# Fitting a helical minibinder to the phosphocarrier protein HPr

A surface that mixes exposed hydrophobic side chains with charged ones sets a binder two tasks: it must shield the former from water without leaving the latter buried and unpaired. Here the surface belongs to the phosphocarrier protein HPr from an unclassified member of the Planctomycetota, and the binder has 78 residues.

Target sequence: MEAKAVVQSAQGLHVRPARIVWENARRFDAEIRIRKGHRDFDVKSIFDIMELDAAKGTELTVRARGADAKKAVNVLVGLIGTDLDAVP

Starting binder: SLEEKIKMLIRRIAEIKKFLEDLKKDGKKELKEESSKKKRKRIKKIYIVLKKDEEEDLKENKKLLKEVEELFEEEENN

Predicted complex (target, then binder):
Amino acid sequence: MEAKAVVQSAQGLHVRPARIVWENARRFDAEIRIRKGHRDFDVKSIFDIMELDAAKGTELTVRARGADAKKAVNVLVGLIGTDLDAVP
Amino acid sequence: SLEEKIKMLIRRIAEIKKFLEDLKKDGKKELKEESSKKKRKRIKKIYIVLKKDEEEDLKENKKLLKEVEELFEEEENN
């Protein structure tokens, strides 16, 4: 299961948005990866998400495999496409 | 309402504490499993950044909770 998302968080996927993405990803029974260019990152590693550090406007590919693959892709694409720094 | 703010702050403090516990556990695991010196150094740097930022956020939320609780008690006494 695969879909594209464009980062909308004002500060990119850094610290608070990274934590939110990570916390949601942990809930799914699926292997979940984000591709940025030629690099592939494990969304269940907060250290990978922080290293990814995608700026606002960056296009990412979310890929998942497993029982929750469709749910995982839909939720994470939605989070990446939300300005998480603007959410209370 | 002040009561709703108190509930929200208590929940946020608990979430930050849970994240710090998970961060410590996951950091130790990734460092044990990683053989690359360069990647281990990167993991340690990222851990320090996350820990410092979340600990500052925790302190700020605890301070705000105390201030809101004091305001709530003052309203009940009036």

All structures and outcomes below come from prediction, and no binding has been measured.

The starting binder uses two helices to cover the target's Trp22, Ile46, Phe47 and Met50, and forms salt bridges with its Arg19, Arg26 and Glu51. Each round makes one or more swaps in the parent sequence, meaning the best design so far.

## Round 1: R12A, D26N and Y47P

Owing to R12A, D26N and Y47P together, the predicted complex weakens sharply. No reliable binding pose remains. In the parent, the binder's Arg12 lies near the target's Arg16 and Arg19, Asp26 pairs with the target's Arg26, and Tyr47 rests on its Phe47. Proline, which disrupts helices, is a natural suspect, but the three effects cannot be separated.

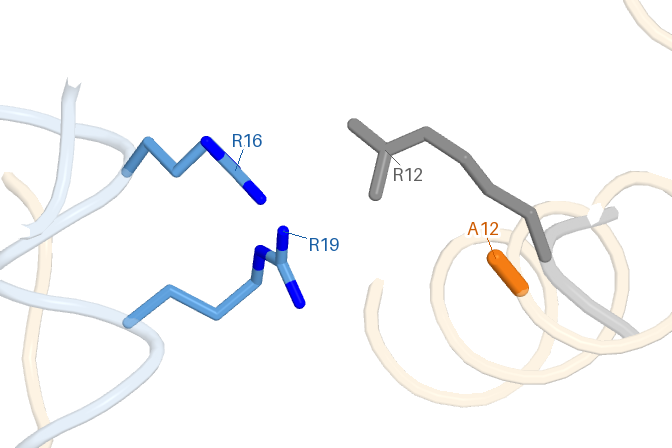
R12A near the target's Arg16 and Arg19, with the variant laid onto the parent's pose (old side chain gray, new one orange, target residues blue). Here and below, any dashes link polar atoms that lie close in one sampled model; a bond that most other predictions lack is treated as absent in the text.

## Round 2: L23F

Carrying L23F, the binder is expected to bind much less readily. The original leucine lies against the target's Phe47, whereas the variant cannot be placed with confidence. A rigid ring may be too bulky for this spot, although it is also hydrophobic.

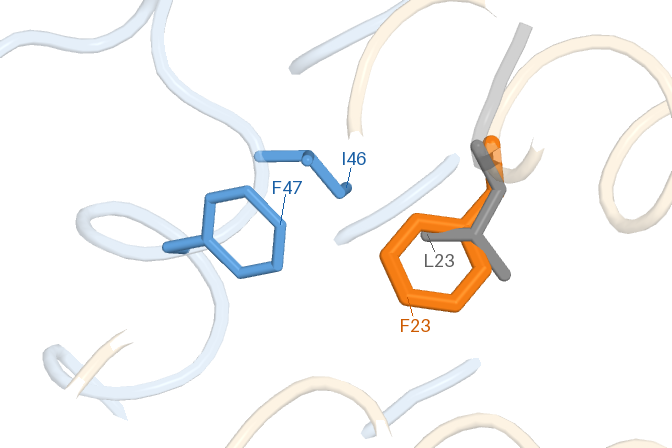
L23F beside the target's Ile46 and Phe47.

## Round 3: R42G

Predicted affinity with R42G is compromised. The binder's Arg42 forms a salt bridge with the target's Glu51, and with glycine the pose becomes uncertain. Glycine offers no side chain and tends to loosen a helix, and either could contribute.

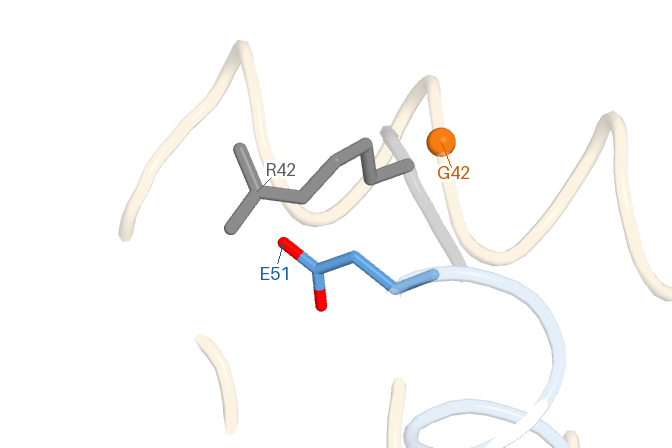
R42G opposite the target's Glu51.

## Round 4: E54K

According to the prediction, the E54K variant binds far worse than the parent sequence. The binder's Glu54 lies along the target's Arg19 and pairs with its charge. Lysine would bring positive charges together, which plausibly explains why no dependable pose emerges.

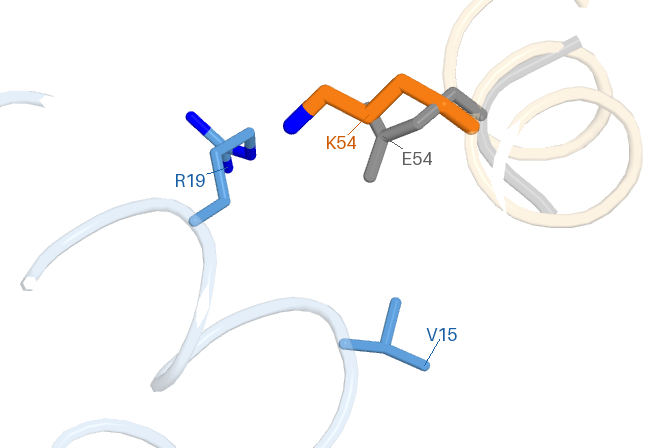
E54K near the target's Val15 and Arg19, with the variant laid onto the parent's pose.

## Round 5: L50N

With L50N, the modelled complex weakens greatly. The binder's Leu50 nestles against the target's Ile46 and Met50, while the variant finds no convincing fit. These nonpolar neighbors would probably give asparagine's amide little in return for the water it sheds.

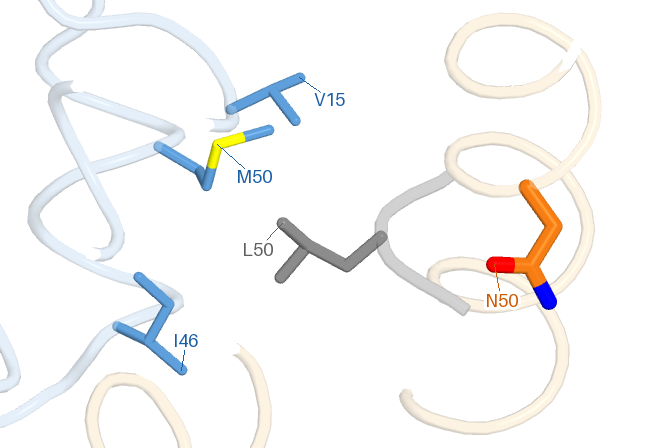
L50N among the target's Val15, Ile46 and Met50, with the variant laid onto the parent's pose.

## Round 6: F19Y, I43W and I46H

Given F19Y, I43W and I46H, the binder is predicted to engage the target far less readily. Its Phe19 originally covers the target's Arg19 and Trp22. Both isoleucines meet the target's Phe47, and the binder's Ile46 also reaches Met50 and Glu51. The swaps add bulk or polarity across this patch and leave the pose unresolved, but none can be blamed alone.

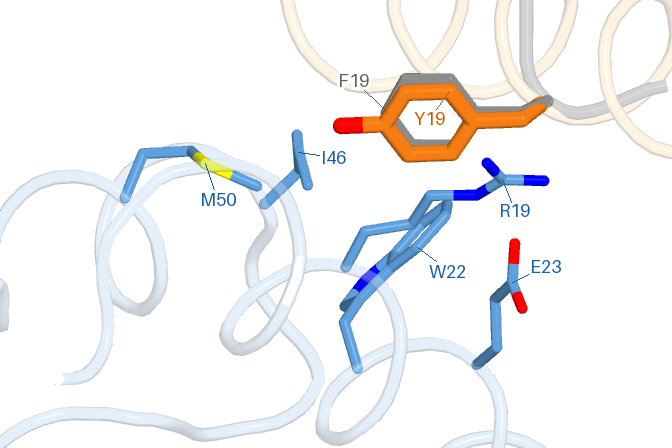
F19Y with the target's Arg19, Trp22, Glu23, Ile46 and Met50.

## Round 7: L9Y

Computed affinity with L9Y is improved. Neither leucine nor tyrosine touches the target consistently, so the effect appears indirect.

Nearby, the binder's Met8 now meets the target's Pro88, while its Arg11 and Arg12 hydrogen-bond to the backbone of Pro88 and Val87, respectively. The binder's Leu23 lets go of Phe47, and its Asp53 leaves Val15. Tyrosine may shift how the first helix sits, bringing it against the target's C-terminal tail. L9Y joins the parent sequence.

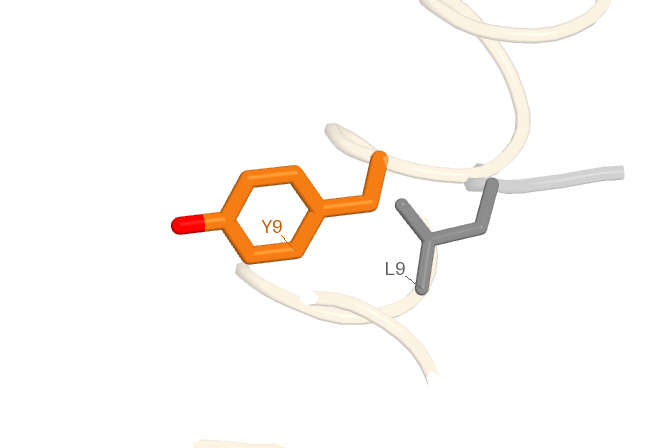
L9Y, with no target residue close enough to be drawn.

## Round 8: E54S

The prediction has the E54S variant binding better than the parent sequence. Serine replaces the salt bridge to the target's Arg19 with a hydrogen bond. The binder's Asp57 takes over the charge pairing, and its Asp53 returns to the target's Val15.

The shorter side chain may let Arg19 reach both partners. Read alongside E54K, this suggests that position 54 needs to suit arginine but need not be acidic itself. E54S is kept.

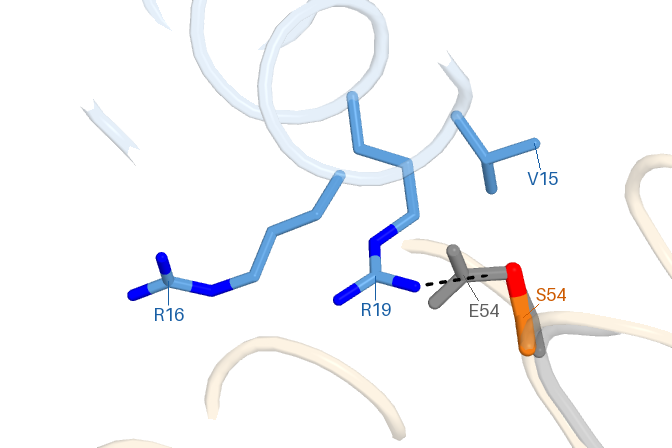
E54S near the target's Val15, Arg16 and Arg19.

## Round 9: M8W

As a result of M8W, the predicted complex weakens severely. Methionine rests on the target's Pro88, but tryptophan makes no lasting contact. The binder's Arg11 and Arg12 lose their hydrogen bonds to the tail, and Arg12 moves from near the target's Arg16 toward its Arg19.

New packing of the binder's Leu23 on Phe47 and its Leu50 on Val15 does not compensate. The large indole ring seems incompatible with holding the tail.

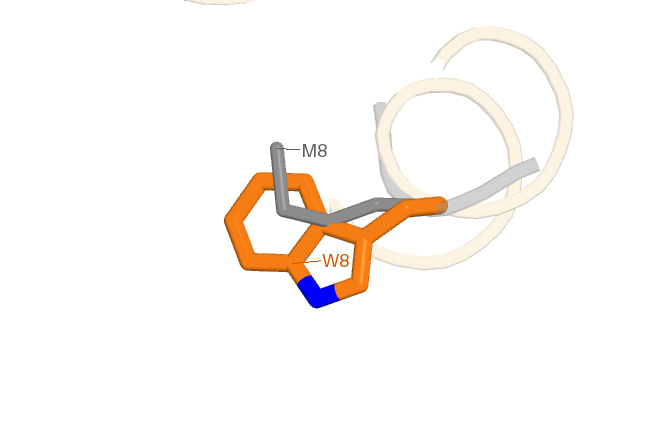
M8W, with the old binder laid onto the new pose and no target residue close enough to be drawn.

## Round 10: L50I

Bearing L50I, the binder is expected to bind less readily. Isoleucine keeps leucine's contacts with the target's Ile46 and Met50 and adds Phe47, while the binder's Asp26 gains contact with Trp22. However, its Ser54 loses the hydrogen bond to the target's Arg19.

Branching close to the backbone may nudge the helix out of position. Taken with L50N, the result suggests that shape matters here as well as hydrophobicity.

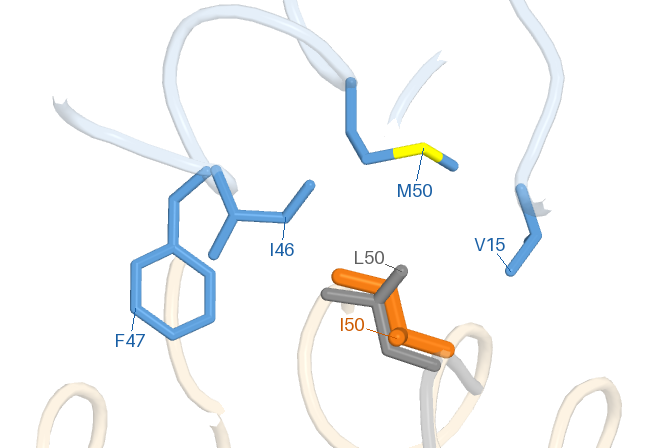
L50I among the target's Val15, Ile46, Phe47 and Met50.

## Round 11: E30I, L31M and D53Y

Modelled affinity with E30I, L31M and D53Y is badly compromised. The binder's Ile30 still meets the target's Phe47 but cannot make glutamate's hydrogen bond to Ser45. Met31 loses leucine's marginal contact with Phe47, and Tyr53 sits against the target's Val15 as aspartate does.

Elsewhere, the binder's Leu23 regains Phe47, but its Lys18 and Asp22 part from the target's Glu23, breaking the lysine's salt bridge. The lost polar contacts may matter, though no single swap is isolated.

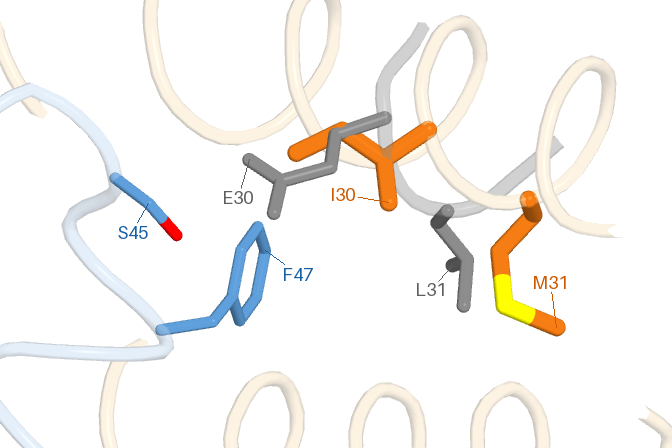
E30I and L31M near the target's Ser45 and Phe47.

## Round 12: M8I, D26A and R42Y

By the prediction, the variant with M8I, D26A and R42Y binds better than the parent sequence. The binder's Ile8 preserves the packing on the target's Pro88. Ala26 gives up a salt bridge to the target's Arg26 and lies against its Trp22. Tyr42 stays against the target's Glu51, trading a salt bridge for a backbone hydrogen bond.

The binder's Leu50 also gains Val15, while its Ile46 leaves Glu51. Exposed salt bridges often contribute little, so close packing may be a fair exchange. The credit belongs to the three swaps jointly, and all are carried forward.

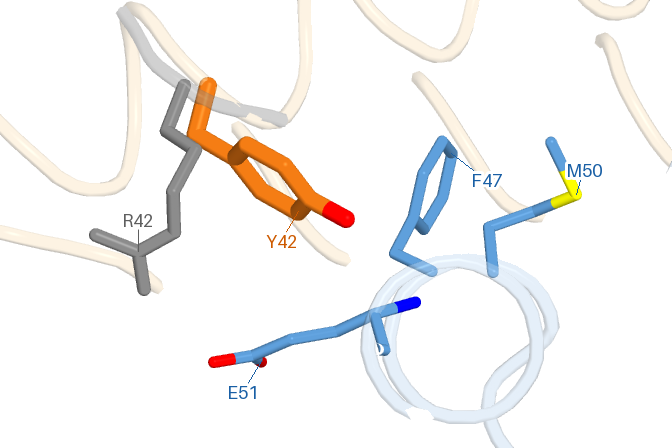
R42Y with the target's Phe47, Met50 and Glu51.

## Round 13: R12E

With R12E, the predicted complex holds about as before. The binder's Arg12 bonds to the backbone of the target's Val87 and touches Pro88, at the price of lying near the positive Arg16. Glutamate instead forms salt bridges with the target's Arg16 and Arg19.

The binder's Glu15 also pairs with Arg19, while its Asp57 ceases to. Gains and losses apparently cancel, and the parent retains arginine.

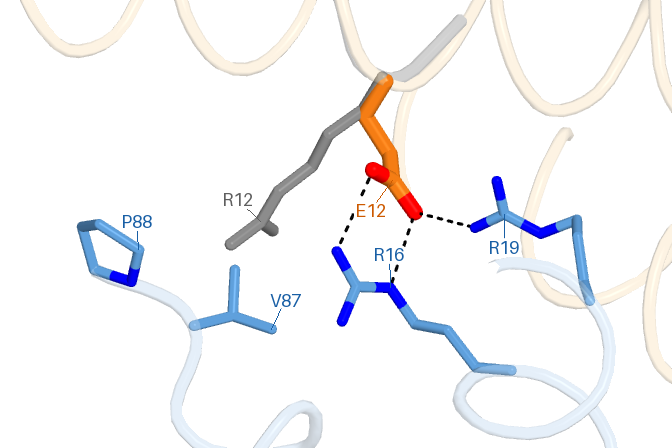
R12E near the target's Arg16, Arg19, Val87 and Pro88.

## Round 14: I8W

Fitted with I8W, the binder is predicted to bind far less readily. Isoleucine sits against the target's Pro88, which tryptophan only grazes. The binder's Arg11 loses its hydrogen bond to that residue, its Lys18 loses the salt bridge to Glu23, and its Arg12 approaches the target's Arg19. As with M8W, the ring appears too large to fit alongside the tail.

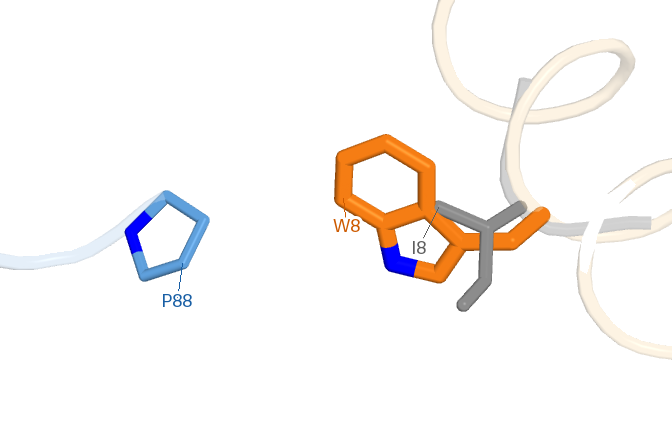
I8W beside the target's Pro88, with the old binder laid onto the new pose.

## Round 15: V49I

Expected affinity with V49I is essentially unaltered. Neither side chain makes persistent contact with the target, so the added carbon probably has little to act on. The parent keeps valine.

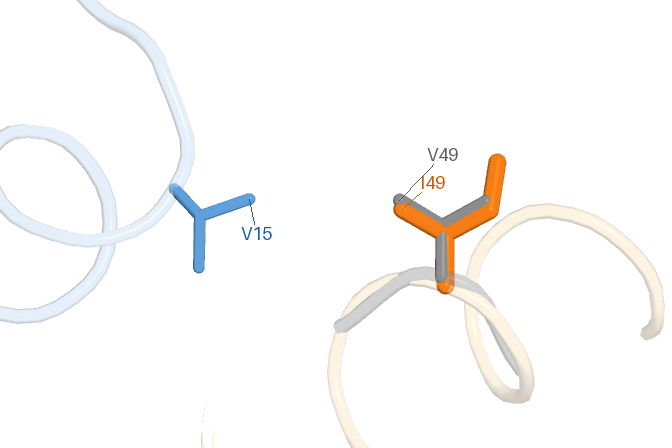
V49I near the target's Val15.

## Round 16: G27M

According to the prediction, the G27M variant binds worse than the parent sequence. Methionine packs against the target's Phe47, which glycine only brushes. Yet the binder's Lys18 and Asp22 lose hold of the target's Glu23, and its Phe19 leaves the target's Ile46. Filling this gap may lever the first helix away, so the swap is not kept.

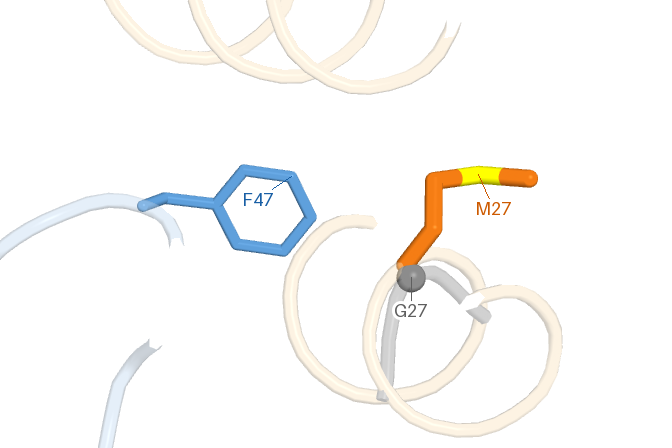
G27M beside the target's Phe47.

## The resulting design

The best design comes from round 12 and carries M8I, L9Y, D26A, R42Y and E54S. Its interface is modelled with confidence, and it is predicted to bind far better than the starting binder.

Final binder: SLEEKIKIYIRRIAEIKKFLEDLKKAGKKELKEESSKKKRKYIKKIYIVLKKDSEEDLKENKKLLKEVEELFEEEENN

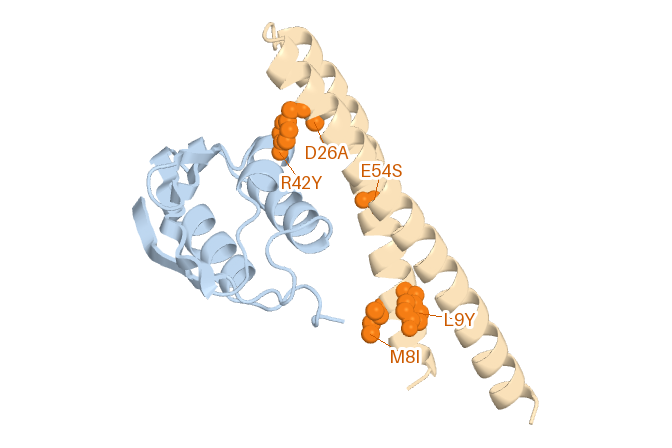
The whole final complex, with the target pale blue, the binder pale orange and side chains that differ from the start as orange spheres.

## What this target wants from a binder

The predictions favor closely fitted hydrophobic side chains at the center. The binder's Ile43, Ile46 and Tyr47 gather on the target's Phe47, its Leu50 spans Val15, Ile46 and Met50, and its Phe19 and Ala26 meet Trp22. Leucine outperforms both asparagine and isoleucine at position 50. Extra bulk at binder positions 23 and 27 is disfavored.

Around the rim, the models favor suitable polar partners. The binder's Ser54 and Asp57 serve the target's Arg19, and lysine at position 54 is best avoided. The binder's Lys18 pairs with Glu23, its Asp22 with Arg26, and its Glu30 with Ser45. At position 42, arginine or tyrosine can engage the target's Glu51, whereas glycine fares worse.

At the target's tail, the predictions favor methionine or isoleucine over tryptophan at binder position 8, with Arg11 bonding to the backbone of Pro88. Position 12 accepts arginine or glutamate. Tyrosine at binder position 9 appears to support this arrangement without steady contact of its own, so each swap is best judged across the whole interface.